The target was an ATP-grasp domain-containing protein from Bacillales.

Target sequence: MIKKTLGYLGILATPSTKYHPFPEKSFYAYLCQAGIRIGLPVYVFLPTQINFVTRTVIGYQYTKQKKWIKRRFPFPTFVYDRLSNRKKYETQIRKLKNDPSITFLGHVLGDKLKNHNLLIQHAGLAAYMPETELVTSLQVIKNMLDKYDAVVIKPMRNSLGIGVMKITSKQGSHRVEGRDFKNKIFYRKFSNRTALLLWLRNQFSVKMIAQPYLELSTPEGIPFDIRVLVQKNGQGEWVETGRAIRAGVVNGLTSNLCGGGKAHSCKPFLNKYFTEEQLQKIYSDIEYIVKELPPFLESKHGRLVELGIDIGVDRGGKVWLIEVNSKPGRASFRRIENSTYYRDVRLNPLRYTHYLAQLRKGR

Starting minibinder, 81 residues: DDDFLLEDEAFEKFNKRFLKKVSKLSDKYNLPIKYLAKFYEKNGDEIKYFQKHYIKEEVNEFLEEIEKEVKKYDKKKKAKQ

Backbone model:
Amino acid sequence: MIKKTLGYLGILATPSTKYHPFPEKSFYAYLCQAGIRIGLPVYVFLPTQINFVTRTVIGYQYTKQKKWIKRRFPFPTFVYDRLSNRKKYETQIRKLKNDPSITFLGHVLGDKLKNHNLLIQHAGLAAYMPETELVTSLQVIKNMLDKYDAVVIKPMRNSLGIGVMKITSKQGSHRVEGRDFKNKIFYRKFSNRTALLLWLRNQFSVKMIAQPYLELSTPEGIPFDIRVLVQKNGQGEWVETGRAIRAGVVNGLTSNLCGGGKAHSCKPFLNKYFTEEQLQKIYSDIEYIVKELPPFLESKHGRLVELGIDIGVDRGGKVWLIEVNSKPGRASFRRIENSTYYRDVRLNPLRYTHYLAQLRKGR
Amino acid sequence: DDDFLLEDEAFEKFNKRFLKKVSKLSDKYNLPIKYLAKFYEKNGDEIKYFQKHYIKEEVNEFLEEIEKEVKKYDKKKKAKQ
Repeated sequence: MIKKTLGYLGILATPSTKYHPFPEKSFYAYLCQAGIRIGLPVYVFLPTQINFVTRTVIGYQYTKQKKWIKRRFPFPTFVYDRLSNRKKYETQIRKLKNDPSITFLGHVLGDKLKNHNLLIQHAGLAAYMPETELVTSLQVIKNMLDKYDAVVIKPMRNSLGIGVMKITSKQGSHRVEGRDFKNKIFYRKFSNRTALLLWLRNQFSVKMIAQPYLELSTPEGIPFDIRVLVQKNGQGEWVETGRAIRAGVVNGLTSNLCGGGKAHSCKPFLNKYFTEEQLQKIYSDIEYIVKELPPFLESKHGRLVELGIDIGVDRGGKVWLIEVNSKPGRASFRRIENSTYYRDVRLNPLRYTHYLAQLRKGR
Repeated sequence: DDDFLLEDEAFEKFNKRFLKKVSKLSDKYNLPIKYLAKFYEKNGDEIKYFQKHYIKEEVNEFLEEIEKEVKKYDKKKKAKQ
């Protein structure tokens, strides 16, 4: 019997016309059925179907009979935020977040540069952060070229891998390789650093960051990273629920992985390229990041429920914390093994909701 | 048939379609680099969404909205000439 005193977990989904009313139906159905078994009812709702006056939503629930039903529900007690088009629905999100009866499972991390600046304040985690500077002037680039043979300049907000430049300036060799905003690869040589910097002055159309060029690829030139998924479990504790190599196609222009590639198991992949001594260090460094990063970010952002942590390893075996996101994808873990990873990855948000609901009831 | 792709497949499929569409619009309307850079920034949330959730019909609608946005820019540009 489902107890009403726990309230609802509402999954805030993105509206879809083709996959009416929302995508990810199999994942959400899985959560709905698991919610029945633990006495925590789950429904899916859309930002377009919220009635703030009556405090109800038009919601969708996957039943024991394996059918989606549509009905009016009271406002959820807990929200699992899966909404991607946040600017379009900013007002609805704000109203939900300002409602004191509603608990969001996790806050959004926000700006990448802001999070970088937070991480460099942590004594241990700072060691894994690449030097990163907002390009406020050519002097920023000049200073970084004084330290490093190659520097990457890229848009601060860039998921397409365009508008990126790799600058090499050493020993009389001064060149830029890039992919412009028309998605065309270009290559330019300059007689001296001053000529290169002058040309760069006219190339910044949006806010840019500068970083040293990191060689985060296999010797064959295949870019890769390690995606680590950490989640709150049913005891409210951060746990690592999955780890996978993401290897892309050959891309010689940037240190960052630009496309989703094939997922691989970490040990077999890394054993090809690193010594046993290097691997021990790599795994120890990753373990440290996984342990320290989630509670640190939570101390700065408030409640978080899950994090996708992107970790790079350079040719020398040095570990780099490349990116952290609060709405990680799950596809990388589906194909690695016929393992419990995929079950736990999907269930942990519900398990954490149940934990929060028990705390709320015990008050 | 490619109406809903897994995340890794969605990323490559969307990027290919999106960048091809923008390239065609850029050539047709002679869009400045500066405009394109800000255009990608403005549409960043929707780009990230479809990189994770490729839904053919929704992507078709998004690309149509982009084309309308570019046409409005072009009309304003020509009106000032």

All structures here were predicted, and every binding outcome was computed from them rather than measured.

## Mutant 1: K77R

The starting design served as the current lead. Its K77, in helix 3, had no stable contact with the target, and K77R exchanged one positive side chain for another.

With K77R, the binder was predicted to hold the target about as tightly as before. R77 found no lasting partner either, which probably explains why the swap mattered so little, despite small contact changes elsewhere. It was not kept.

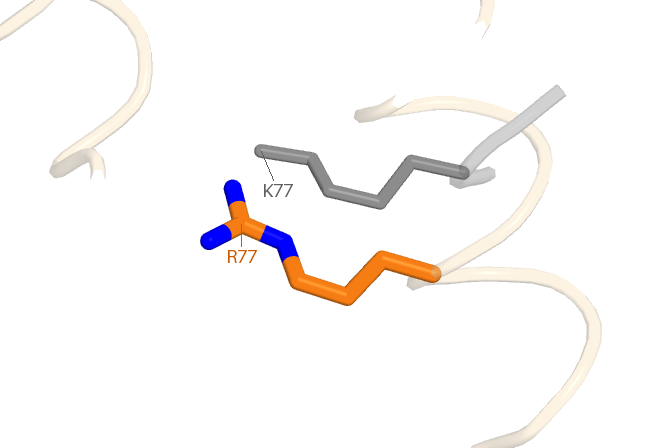
The K77R site, with the old side chain in gray and the new one in orange; target residues, blue in close-ups, are too distant to appear here. Throughout, dashed lines are the polar contacts of just the one model drawn; the text goes by what most predictions agree on, which may be fewer bonds.

## Mutant 2: E58K

E58K reversed a charge in helix 3. The binder's E58 lay against S16 and T17 in a target loop, hydrogen bonding to both and to the backbone of target T17 and K18.

The prediction for this mutant was that it bound far worse. It could not be placed reliably on the target, so the contacts of K58 were unknown. A carboxylate accepts hydrogen bonds from hydroxyls and backbone amides, whereas a lysine side chain donates them, so the swap plausibly removed an anchor. E58 stayed.

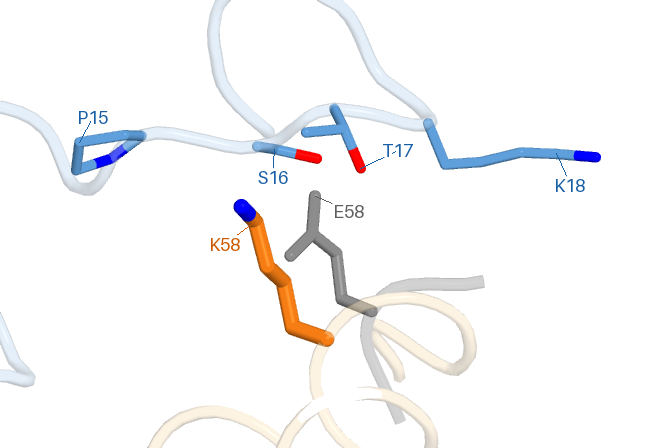
E58K, overlaid on the current lead's pose, beside target P15, S16, T17 and K18.

## Mutant 3: I55A

I55A shortened a side chain in the binder's loop between helices 2 and 3, where the isoleucine rested on target K18 and Y19.

Once I55A was in the sequence, the expected affinity was essentially unchanged. Alanine reached the same target residues, and the backbone of binder Y54 gained a hydrogen bond to target Y19. The extra bulk of isoleucine seemed dispensable, but removing it brought no advantage, and the current lead stood.

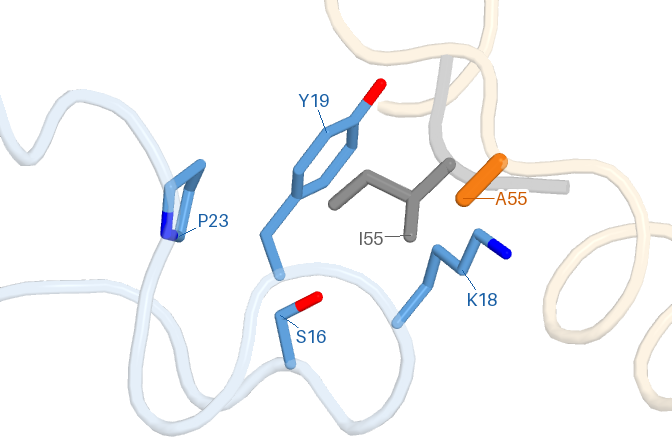
I55A with target S16, K18, Y19 and P23.

## Mutant 4: D3E+S26M

D3E lengthened an acidic residue in the binder's opening loop that touched target Y19. S26M put a longer, nonpolar side chain into helix 1, where serine only grazed target K182.

The D3E+S26M mutant was modelled as associating far less readily than the current lead. No trustworthy bound arrangement emerged, so contacts could not explain the drop, and either swap or both could have caused it. Both were discarded.

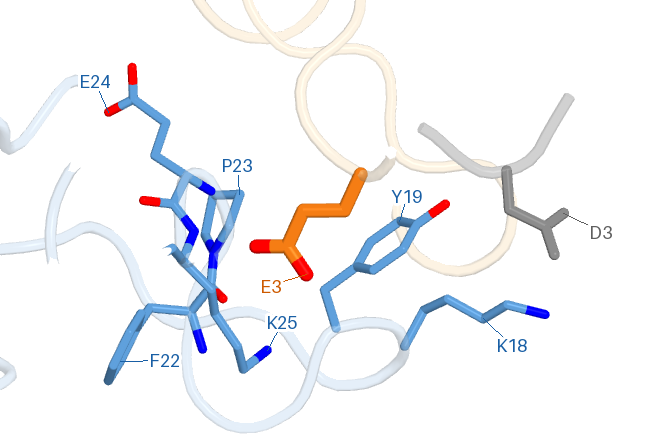
D3E, superimposed on the current lead's pose, with target K18, Y19, F22, P23, E24 and K25.

## Mutant 5: I33Q

In helix 2, the binder's I33 leaned on target F181 and K182. I33Q replaced its branched hydrocarbon with a polar amide.

Built from the current lead, this mutant was predicted to be the stronger binder by far. Q33 lay against target D180 and K182 and formed hydrogen bonds to D180 and the backbone of F181. Elsewhere, binder F11 reached target G260, binder E41 met target V206, and binder D45 formed a salt bridge with target R157.

The likely lesson is that a loop carrying an aromatic residue still offers polar groups, which glutamine can pair with and isoleucine cannot. The I33Q mutant became the current lead.

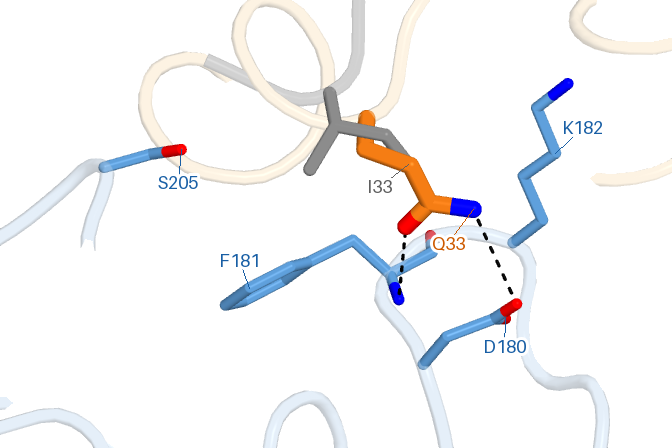
I33Q next to target D180, F181, K182 and S205.

## Mutant 6: K38T+G44Y

Both swaps in K38T+G44Y fell in helix 2. The binder's K38 had only brushed target S205 and V206, and its G44 made marginal contact with target R157.

Placed in the current lead, the pair appeared favorable to predicted binding. T38 remained at the fringe of target V206, while Y44 settled against target R157 and N158. A tyrosine ring can cover surface that glycine leaves open, and replacing glycine often steadies a helix. Neither swap was tried alone, however, so the gain belonged to the pair. Both joined I33Q in the current lead.

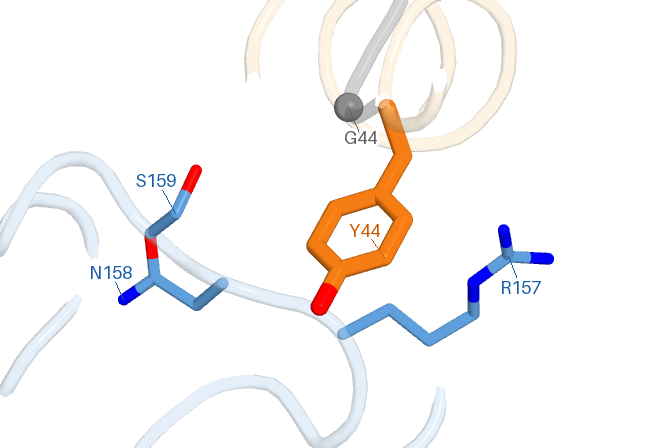
G44Y with target R157, N158 and S159.

## Mutant 7: F18W

F18W enlarged an aromatic ring in the binder's helix 1 that sat against target L160.

On this binder, F18W gave a looser computed hold on the target. Although bigger, W18 hardly reached L160. Binder N15 picked up contact with that leucine, but binder Y40 and I47 lost theirs, and Y40 also lost its hydrogen bond to the backbone of target F181. The indole probably fitted poorly among the side chains gathered around L160. F18 was retained.

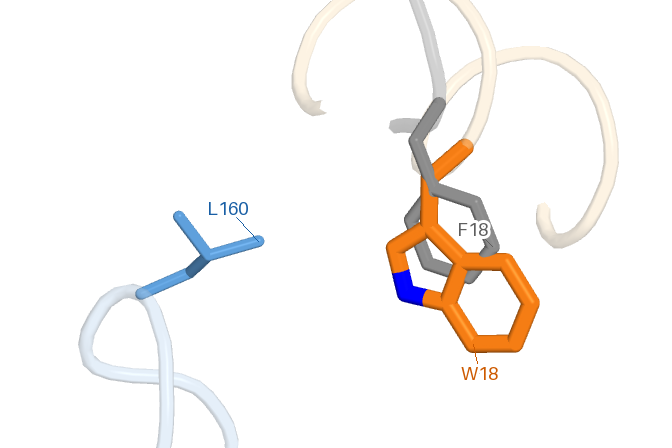
F18W beside target L160.

## Mutant 8: N15E+E57Q

N15E added a negative charge in helix 1, where the binder's asparagine skimmed target S159 and L160. E57Q removed one in helix 3, where the glutamate lay against target K18.

For this mutant, the prediction was worse binding. E15 contacted target L160, Q57 rested on target T17, and binder Y49 reached target P23. Meanwhile, binder L19 lost contact with L160, and binder Y40 lost its hydrogen bond to the backbone of target F181. A charge beside the leucine may have disturbed the nonpolar packing, or losing the acid near K18 may have hurt. The effects could not be separated, and neither swap was kept.

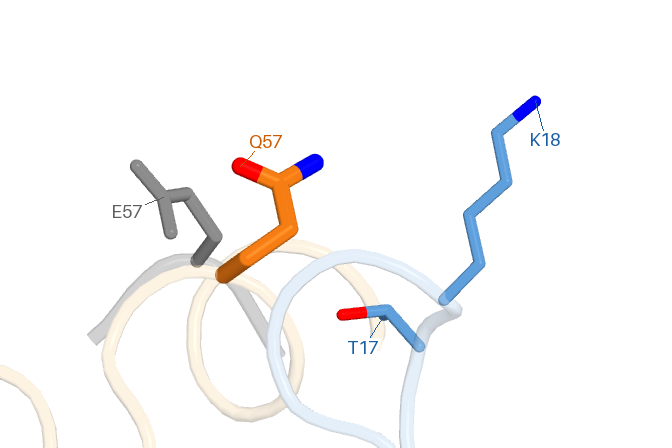
E57Q with target T17 and K18.

## Mutant 9: A37K

The methyl group of binder A37, in helix 2, nestled against target F181 and V206. A37K put a long, charged side chain in its place.

With A37K in the sequence, predicted affinity was far lower, and the mutant had no dependable placement on the target. Lysine was presumably too large for this nonpolar spot, too costly to bury, or both. The current lead kept its alanine.

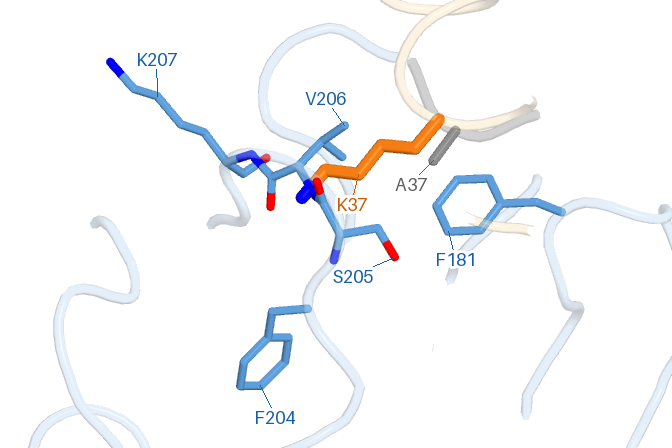
A37K, laid onto the current lead's pose, among target F181, F204, S205, V206 and K207.

## Mutant 10: L36I

L36I moved a side-chain branch closer to the backbone of helix 2, where the binder's leucine pressed on target F181 and K182.

The L36I mutant was expected to associate less readily than the current lead. I36 touched the same residues, but the binder shifted on the target. Its S26 gained contact with target K182, while its Y44 left target N158, its E57 left target K18, and its D45 lost the salt bridge to target R157. A local change of shape seems to have spread across the interface. The swap was dropped.

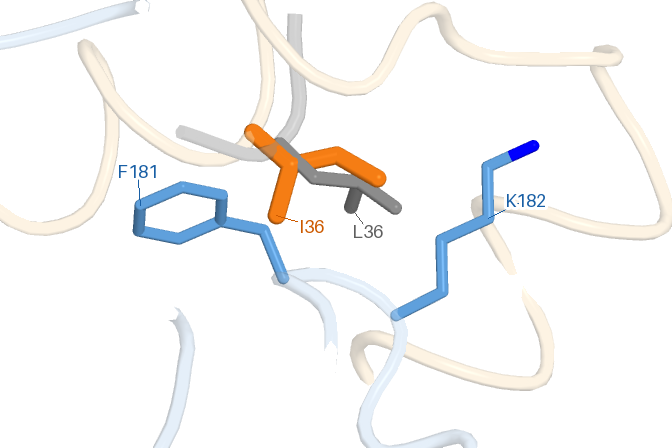
L36I against target F181 and K182.

## Mutant 11: F4D

In the binder's opening loop, F4 rested on target E24. F4D traded that ring for a short acidic side chain.

Made from the current lead, the F4D mutant was computed to be the stronger binder. D4 tucked against target H20 and P23 and hydrogen bonded to H20 and the backbone of target E24 and K25. Binder Y49 and I55 gained contact with target P23 and H20, respectively, although binder E57 lost touch with target K18.

An acid near a glutamate might look unpromising, but the aspartate engaged that residue's backbone, probably fastening the loop in a way that phenylalanine could not. F4D was carried into the current lead.

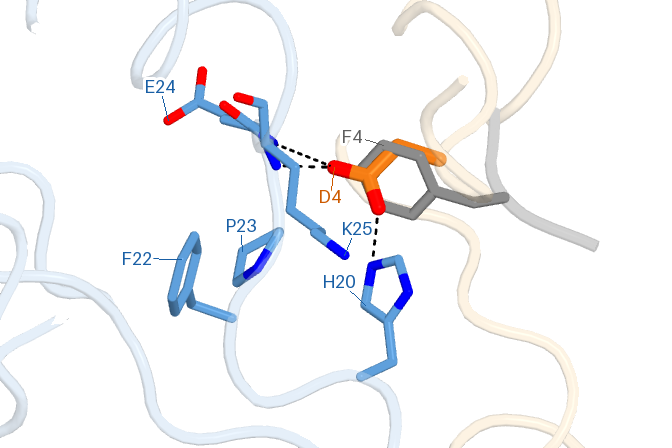
F4D with target H20, F22, P23, E24 and K25.

## Mutant 12: F11K+Q33S

F11K replaced a ring in the binder's helix 1 that covered target C258, G259 and G260. Q33S shortened the helix 2 glutamine, which lay against target D180 and F181 and hydrogen bonded to D180 and the F181 backbone.

In the current lead, F11K+Q33S seemed unfavorable to modelled binding. K11 made only glancing contact with target S159 and N256, as did S33 with target F181 and K182. Binder L6 met target R335 and binder E7 paired with target R227, but binder D8 lost its salt bridge to R335, and binder D4 its hydrogen bond to the target's E24 backbone.

Lysine lacks a flat face to lay over glycines, and serine was probably too short to replace glutamine's hydrogen bonds, though the share of each was unresolved. Both swaps were set aside.

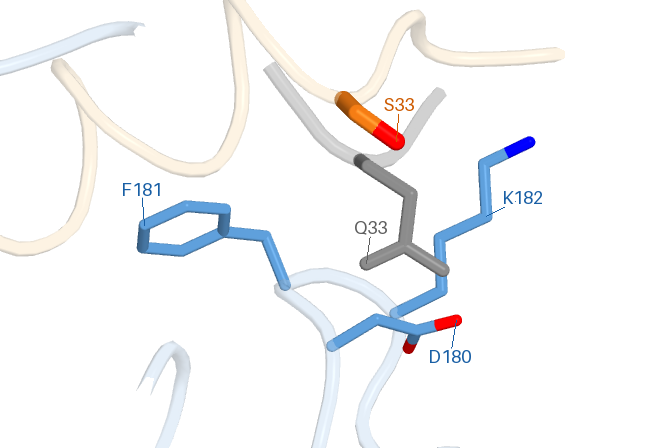
Q33S near target D180, F181 and K182.

## Mutant 13: E58R

E58R placed arginine in helix 3, where the current lead's glutamate touched and hydrogen bonded to target S16.

With E58R, the binder was predicted to hold the target far more loosely. R58 lost the hydrogen bond and sat near the like charge of target K88, and contacts rearranged around binder D8, F11 and Y49. Together with E58K, this suggested that a positive residue here both removes a hydrogen-bond acceptor and invites repulsion. The swap was not adopted.

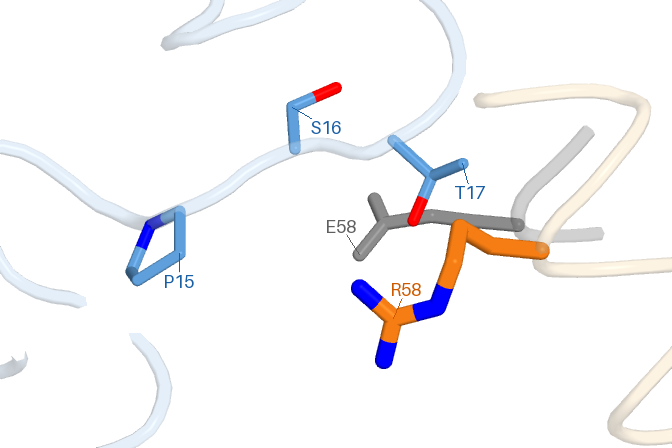
E58R with target P15, S16 and T17.

## The design and its interface

The best design overall carried F4D+I33Q+K38T+G44Y. It was predicted to bind far better than the start, with a confidently modelled interface.

Final sequence: DDDDLLEDEAFEKFNKRFLKKVSKLSDKYNLPQKYLATFYEKNYDEIKYFQKHYIKEEVNEFLEEIEKEVKKYDKKKKAKQ

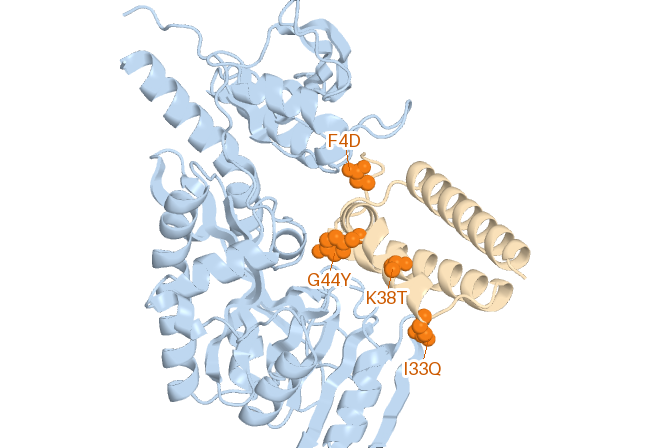
The whole final complex, with the target in pale blue, the binder in pale orange and the side chains that differ from the start as orange spheres.

The predictions favored a closely fitted nonpolar center, with binder F18, L19, Y40 and I47 around target L160, and binder L36, A37 and Y40 against target F181. Shape mattered there: phenylalanine was preferred to tryptophan at 18, leucine to isoleucine at 36, and alanine, by a wide margin, to lysine at 37. Aromatic binder residues also covered target C258 to G260 (F11) and target R157 and N158 (Y44, introduced with T38), although both positions were tested only in paired swaps.

Around that center, the predictions favored polar side chains able to hydrogen bond to target loops: aspartate at binder position 4 for target H20 and the E24 and K25 backbone, glutamine at 33 for target D180 and the F181 backbone, and glutamate at 58 for target S16. Binder acids also paired with target arginines, D8 and E9 with R335 and D45 with R157. Binder positions 55 and 77 tolerated the swaps tried. For predicted binding, the clearest things to avoid were a positive charge at 58, a long charged residue at 37, and changes in bulk or branching within the nonpolar center.